Changing a nanobody against McbR, one residue at a time

The target is the HTH-type transcriptional regulator McbR from Clostridium.

Target sequence: MSVLPKIGNKVSLTQRAYDTIKDAIIMNYFKPGDILSEERLADELAISRTPVRSALKMLSIEHLIVLNPSKNVVVSDISPKDVQEVTIVRSSLETTAVSLLASTISENQIIMLKSIVNKQEKAVQNNDYQLFIKFYYEFHVVIGELTNNKWLFEMIKNVNTIMQRYLILSGTLKQHSKKAICEHYCIIDKLEKGDANAAEAKMREHLNNVNEQIFI

Starting nanobody, numbered sequentially rather than by an antibody scheme: EVQVVESGGGLVQPGGSLRLSCAASGFSSSFSDLDIGWYRQAPGNQHERVAIIYSRGLKIYPDSVKGRFTISRDNAKNTGYLQMNSLKSEDTAVYYCATLEKYSEVGWDIYWGQGTQVTVSS

A model of the two together, with the target as the first chain:
Amino acid sequence: MSVLPKIGNKVSLTQRAYDTIKDAIIMNYFKPGDILSEERLADELAISRTPVRSALKMLSIEHLIVLNPSKNVVVSDISPKDVQEVTIVRSSLETTAVSLLASTISENQIIMLKSIVNKQEKAVQNNDYQLFIKFYYEFHVVIGELTNNKWLFEMIKNVNTIMQRYLILSGTLKQHSKKAICEHYCIIDKLEKGDANAAEAKMREHLNNVNEQIFI
Amino acid sequence: EVQVVESGGGLVQPGGSLRLSCAASGFSSSFSDLDIGWYRQAPGNQHERVAIIYSRGLKIYPDSVKGRFTISRDNAKNTGYLQMNSLKSEDTAVYYCATLEKYSEVGWDIYWGQGTQVTVSS
């Protein structure tokens, strides 16, 4: 019997490459239609091509890239229609999450949510839209995490990854960031009061407002 | 007690070079797990991110500095660097180091240095 390795914080080269390339796509540093080279990525990451190729395969399964049969790796596009369809799923998941959370949320968890929204405010003050969207994403996904339902959390994370990428690409919230911040504080207020129906309503209103802004 | 301290700013002629340093300490996670960003703010302007290096090594630059600026890190010294070459008068700004520390699967904290002045003048 071989000795099993200890479980720890070890992250494979494939996982490191995957996480880094994914973030670059989500943050629109790698733009839709860009052609990615395994050789160039391997050089930039200071690793061999094998873990890069494996990471690109993982990204293809997630539809973040397209493997062109004739040639190269191409960063995939995302349309307003895709986002509109995702918003329907997002609304069901996140209104359920705040409804569940309203009866269980602790004072320390309220403080945590407020601190995330304060980071959104500071990013807007610094004219850092990408950082604002990073903390926007964090707010929505942390709400899912705090439900202690890992199935709900993972689904919320998946749909918000798509939303994060689109909001970066489109700039949709650049002119509406202060409104979105106010809406996040409103959701927190209803959670703090333990009002499940009001928290659900404020989350639904927020998500509808963001969706309407996509078509301007 | 997280500390982020920039150094290496100063006065330089157009076409010259400077190297900024960012010393970071007091994090609960390893320095090698931090993302490091360099930002600048000129008088009357908003913040602009001019470089980021991910903990996994990927480096990203906006078009305004691409090819002239190089971000790097020395994890053994807990230090990030910004090499600025072919400097122009429009690069004059206060330069800030920012470190991003992940505290959960989805949560981040950002820590700013106090800034270092870079002046490019003829």

All structures and binding effects described here are computed, and none has been measured.

Step 1. With p.Trp108His in CDR3, predicted binding is improved over the starting design. Tryptophan rests against target Lys134 and hydrogen-bonds through its backbone to target Lys119. Histidine keeps these contacts and adds side-chain and backbone hydrogen bonds to target Glu138, which loses its bond to binder Tyr103. A compact polar ring probably suits this carboxylate better, and the variant becomes the incumbent.

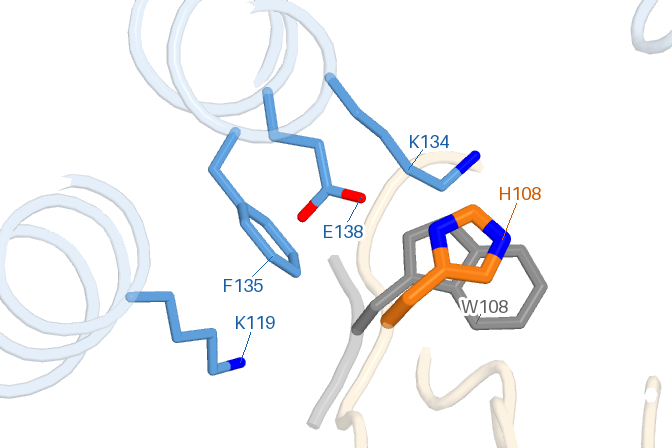
The p.Trp108His site, with the old side chain gray, the new one orange, and target Lys119, Lys134, Phe135 and Glu138 blue. Only one of the repeated predictions is pictured each time, with dashes for its possible hydrogen bonds; the discussion ignores those that don't recur across predictions.

Step 2. The change p.Ile110Asp comes out far behind the incumbent in the prediction. This CDR3 isoleucine lies against target Leu131 and Phe135. The variant cannot be placed reliably, so its contacts are unknown, but a carboxylate would presumably pay heavily for shedding water beside those nonpolar side chains.

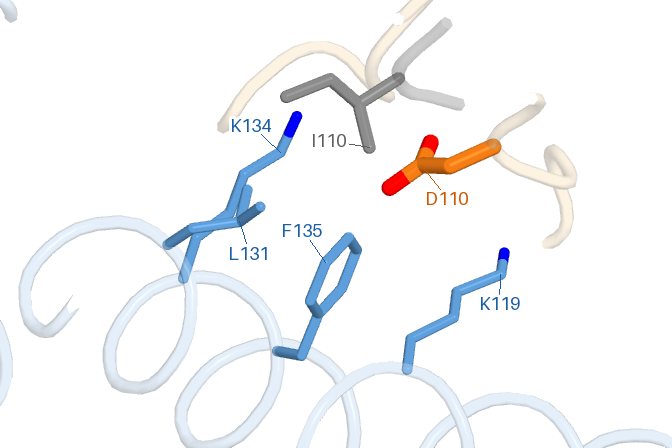
The change p.Ile110Asp beside target Lys119, Leu131, Lys134 and Phe135.

Step 3. For p.Gly107Arg, predicted binding is sharply reduced. Gly107 in CDR3 only grazes target Glu138, yet arginine here leaves the model without a trustworthy binding arrangement. There may be no room for a long side chain, or the loop may need backbone angles that glycine adopts most easily.

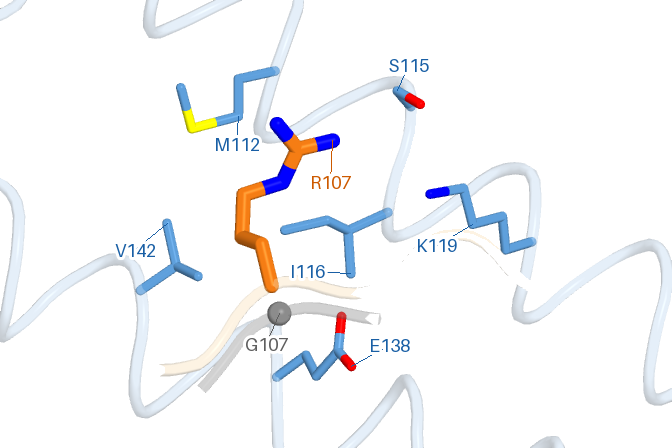
The p.Gly107Arg site with target Met112, Ile116, Lys119 and Glu138.

Step 4. Next, p.Ile110Arg greatly reduces predicted binding. No dependable complex emerges to show what replaces the isoleucine's contacts with target Leu131 and Phe135. Since both charges fare badly here, the likely problem is the loss of a hydrophobic partner for that patch.

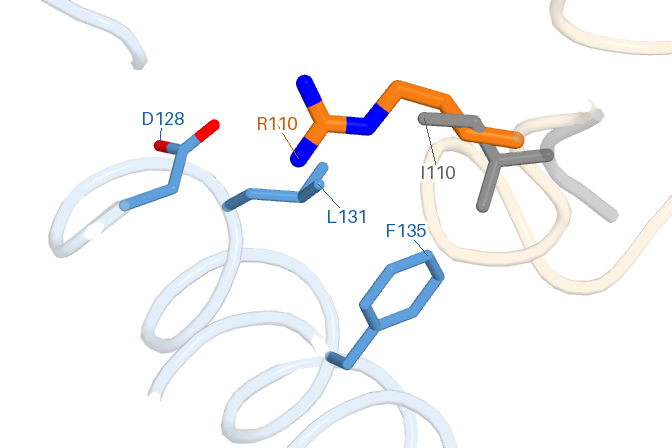
The p.Ile110Arg variant laid onto the earlier pose, with target Asp128, Leu131 and Phe135.

Step 5. The p.Gly107Tyr variant falls far behind in the prediction. Glycine's glancing contact with target Glu138 again gives way to an uncertain placement of the binder. Tyrosine is neutral, so bulk or backbone restriction fits both results at this position better than charge does.

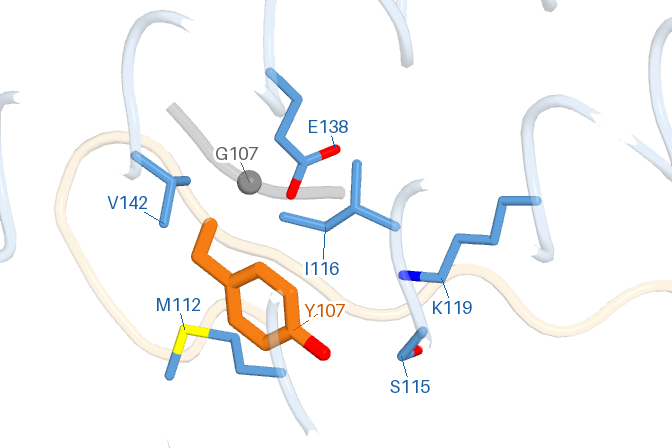
A view of p.Gly107Tyr among target Ser115, Ile116, Glu138 and Val142.

Step 6. With p.Lys59Pro in CDR2, predicted binding is greatly improved. The lysine's backbone hydrogen bond to target Glu44 disappears, and proline merely brushes target Thr20. Nearby, however, binder Leu58 gains packing against target Arg16, and binder Ile60 against target Thr20 and Asp23. Binder Arg56 also escapes the like charge of target Arg16, although binder Arg49 and Tyr54 stop packing against target Tyr29 and Thr20, respectively. Proline restricts the backbone, so it plausibly helps by positioning its neighbours. The incumbent now carries p.Lys59Pro + p.Trp108His.

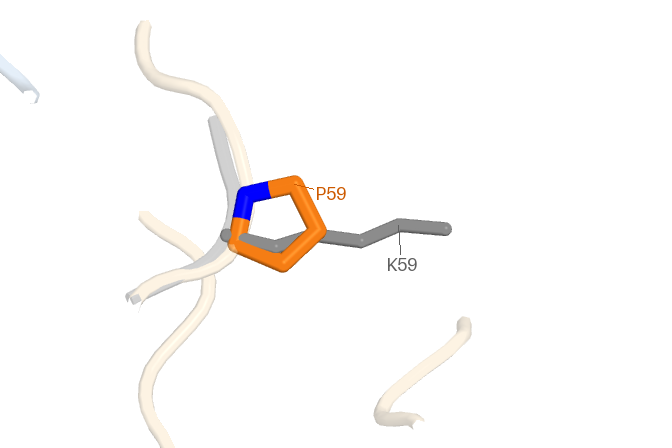
The p.Lys59Pro site, with the old binder laid onto the new pose and no target residue near enough to draw.

Step 7. Introducing p.His108Ile reduces predicted binding. The backbone bonds to target Lys119 and Glu138 survive, and isoleucine leans on target Lys134 and Phe135, but its side chain cannot hydrogen-bond to Glu138. Binder Tyr103 picks up that bond, while binder Asp109 loses its salt bridge to target Lys119. The added packing apparently does not cover the polar losses.

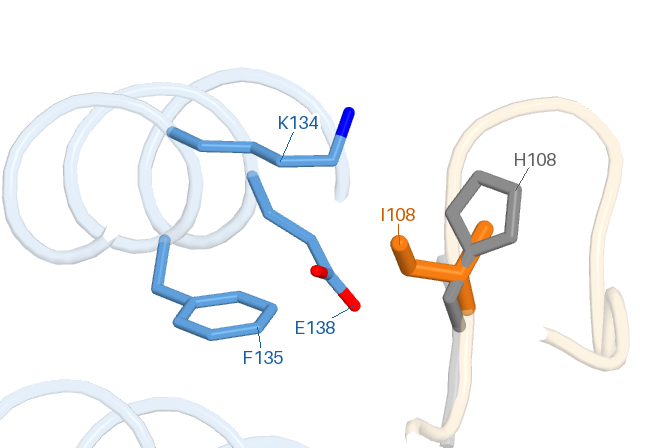
The change p.His108Ile next to target Lys134, Phe135 and Glu138.

Step 8. After p.Gly57Ser, predicted binding is essentially unchanged. This CDR2 glycine lies at the fringe of target Arg16 and Thr20, and serine makes fuller contact with Arg16. A small side chain seems to be tolerated without adding much, so the incumbent keeps glycine.

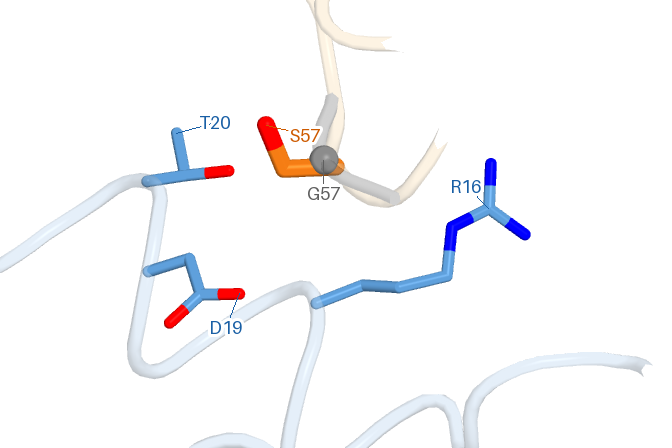
The p.Gly57Ser site facing target Arg16, Asp19 and Thr20.

Step 9. The change p.Val106Phe puts the design far behind in the prediction. In CDR3, valine nestles against target Val141, Val142 and Phe153. Phenylalanine trades the Val142 contact for one with target Lys157, whose salt bridge to binder Glu105 is lost. Binder Leu58 also leaves target Arg16, and new contacts from binder Gln46 and Tyr103 do not compensate. Both side chains are hydrophobic, so size or shape is the probable difficulty.

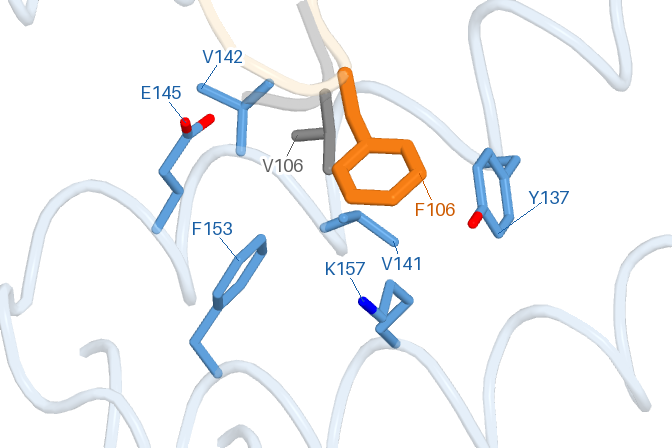
A view of p.Val106Phe with target Val141, Val142, Phe153 and Lys157.

Step 10. With p.Tyr103Lys, predicted binding is reduced. In the incumbent, this CDR3 tyrosine sits against target Met112, whereas lysine finds no lasting partner. Methionine pairs well with aromatic rings, and a flexible, charged chain is probably a poor substitute.

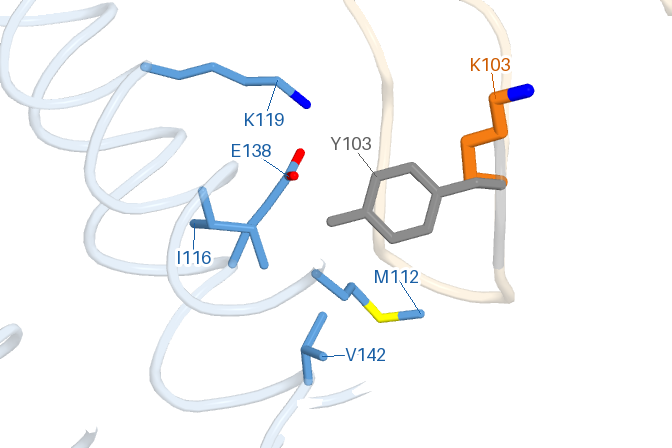
The p.Tyr103Lys site near target Met112, Ile116, Lys119 and Glu138.

Step 11. The reversion p.His108Trp comes out behind in the prediction. Tryptophan retains the backbone bonds to target Lys119 and Glu138, but the side-chain bond to Glu138 passes back to binder Tyr103. This suggests that histidine's own hydrogen bond matters with binder Pro59 present too.

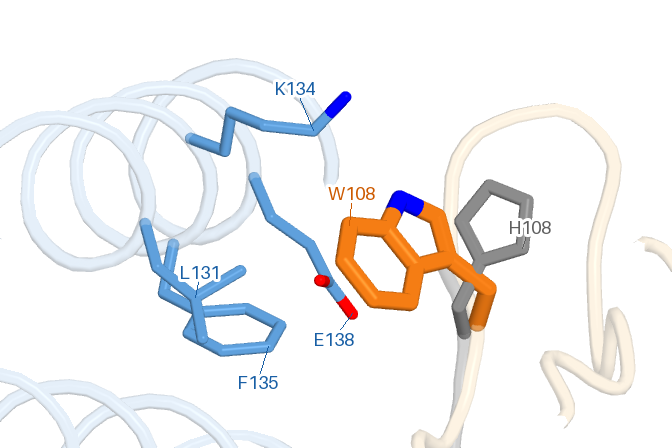
The change p.His108Trp alongside target Leu131, Lys134, Phe135 and Glu138.

Step 12. Making p.Tyr61Val in CDR2 leaves predicted binding about the same. Either residue only skims target Tyr29. Binder Arg56 gains a salt bridge to target Asp19 and binder Lys66 meets target Glu44, while binder Ile60 loses contact with target Asp23. These shifts may cancel or simply matter little, and the change is not kept.

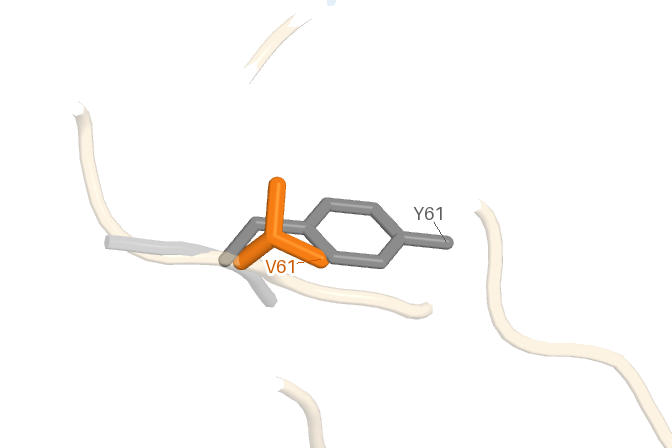
The p.Tyr61Val site, with no target residue close enough to be shown.

Step 13. For p.Tyr103Asp, predicted binding is strongly reduced. The ring's packing against target Met112 dwindles to marginal contact with Met112 and Lys119. Binder His47 also stops packing against target Asn126, though binder Ile110 regains target Leu131. Aspartate is probably too short and polar to do the ring's job.

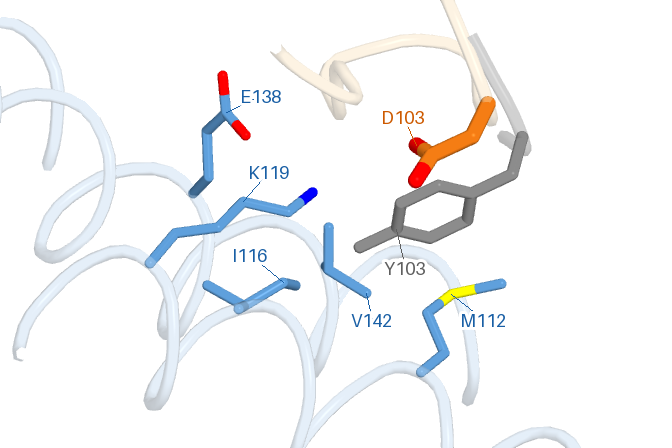
A view of p.Tyr103Asp with target Met112, Lys119 and Glu138.

Step 14. The p.Tyr103Asn variant lands far behind in the prediction. Asparagine holds on to neither target Met112 nor any other target residue, and the binder shifts. Framework residues Gln41 and His47 lose contacts with target Asn126, and His47 its backbone bond to target Asn127. Positive, negative and neutral polar replacements all do worse, which points to the missing ring as the shared cause.

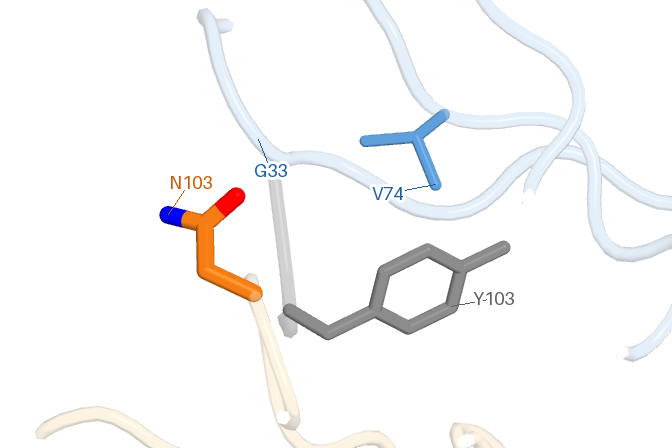
The p.Tyr103Asn site, with the old binder laid onto the new pose and target Gly33 and Val74 drawn.

Step 15. With p.His108Tyr, the design comes out behind in the prediction. Tyrosine keeps the backbone bond to target Lys119 but makes none of histidine's bonds to target Glu138, which again turns to binder Tyr103. Carrying a hydrogen-bond donor seems insufficient unless its reach and direction also fit.

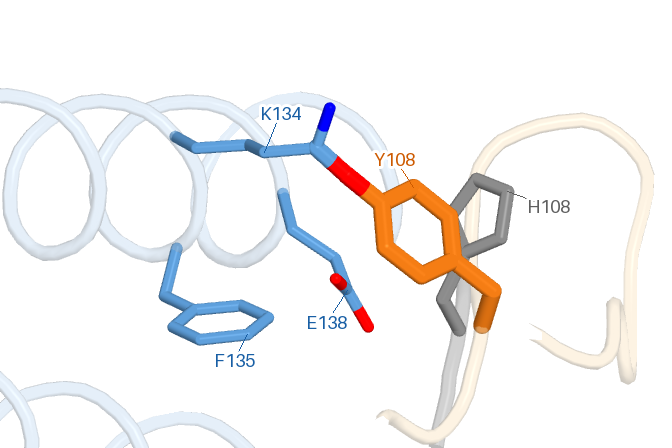
The change p.His108Tyr beside target Lys134, Phe135 and Glu138.

Step 16. In CDR2, p.Ile60His reduces predicted binding. Isoleucine spans target Thr20, Asp23 and Tyr29, while histidine touches Ala24 and Tyr29. Binder Ile110 regains target Leu131 without making up the difference. A branched aliphatic chain likely fits this helix face better than a flat, polar ring.

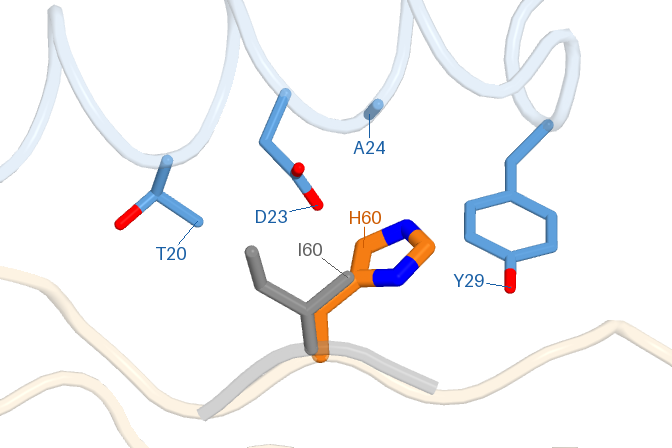
The p.Ile60His site with target Thr20, Asp23, Ala24 and Tyr29.

Step 17. Following p.Tyr54Arg, predicted binding is effectively unchanged. The CDR2 tyrosine both hydrogen-bonds to and rests against target Asp23, and arginine substitutes a salt bridge to the same residue. These appear to be comparable ways of engaging the carboxylate, and the incumbent retains tyrosine.

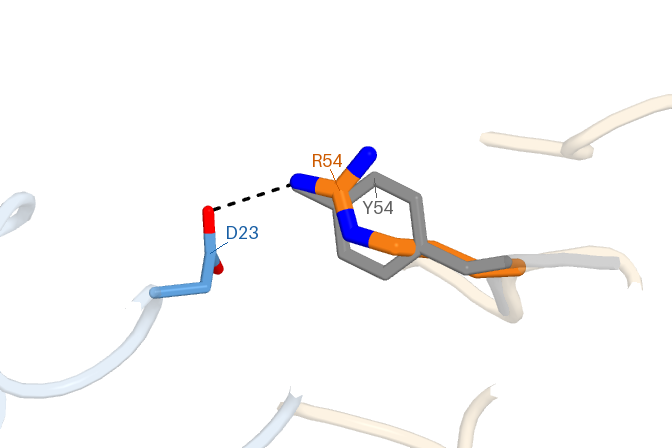
The change p.Tyr54Arg opposite target Asp23.

Step 18. The change p.Gly57Trp ends up behind in the prediction. Where glycine lightly touches target Arg16 and Thr20, tryptophan lies against target Asp19. Binder Ile60 gains target Ala24, but binder Val106 loses target Val142. Since serine is tolerated here, the much larger ring may be disturbing how the nanobody sits.

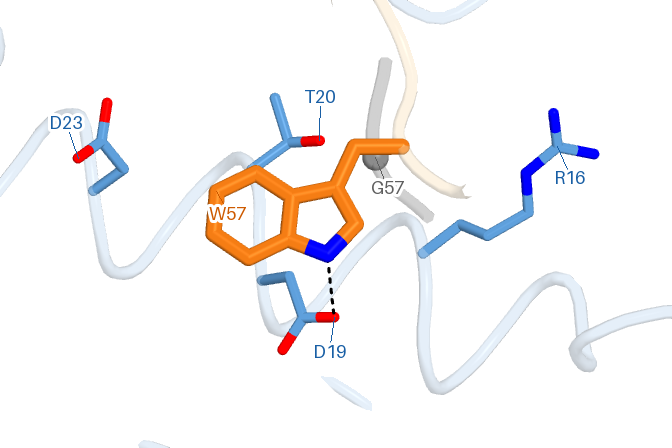
A view of p.Gly57Trp with target Arg16, Asp19, Thr20 and Asp23.

The best design overall is p.Lys59Pro + p.Trp108His. It comes out far ahead of the start in the prediction, and its interface is modelled with confidence.

Final sequence: EVQVVESGGGLVQPGGSLRLSCAASGFSSSFSDLDIGWYRQAPGNQHERVAIIYSRGLPIYPDSVKGRFTISRDNAKNTGYLQMNSLKSEDTAVYYCATLEKYSEVGHDIYWGQGTQVTVSS

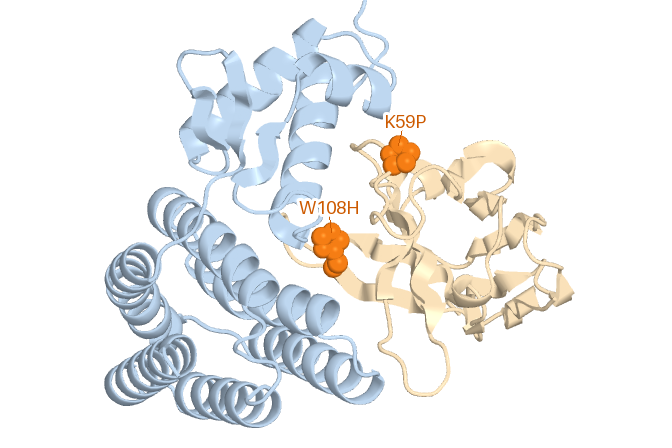
The whole final complex, with the target pale blue, the binder pale orange, and the side chains from p.Lys59Pro + p.Trp108His as orange spheres.

In CDR3, the predictions favor closely fitted packing combined with specific polar bonds. The binder does best with an aromatic ring at 103 against target Met112, a small branched residue at 106 against target Val141, Val142 and Phe153, glycine at 107, and a hydrophobic residue at 110 against target Phe135. At 108, histidine bonded to target Glu138 is preferred to tryptophan, tyrosine or isoleucine. Binder Glu105 and Asp109 form salt bridges to target Lys157 and Lys119, respectively, though no step tests them directly.

In CDR2, the predictions favor proline at 59, probably for loop shape, and an aliphatic side chain at 60 across target Thr20, Asp23 and Tyr29. Either tyrosine or arginine at 54 can partner target Asp23, while serine at 57 and valine at 61 make little difference. The framework adds untested contacts, notably binder His47 with target Asn126 to Asp128 and binder Arg49 with target Asp23, Met27 and Tyr29.

The predictions argue against charge at binder position 110, large side chains at 57, 106 or 107, histidine at 60, and polar, nonaromatic replacements at 103.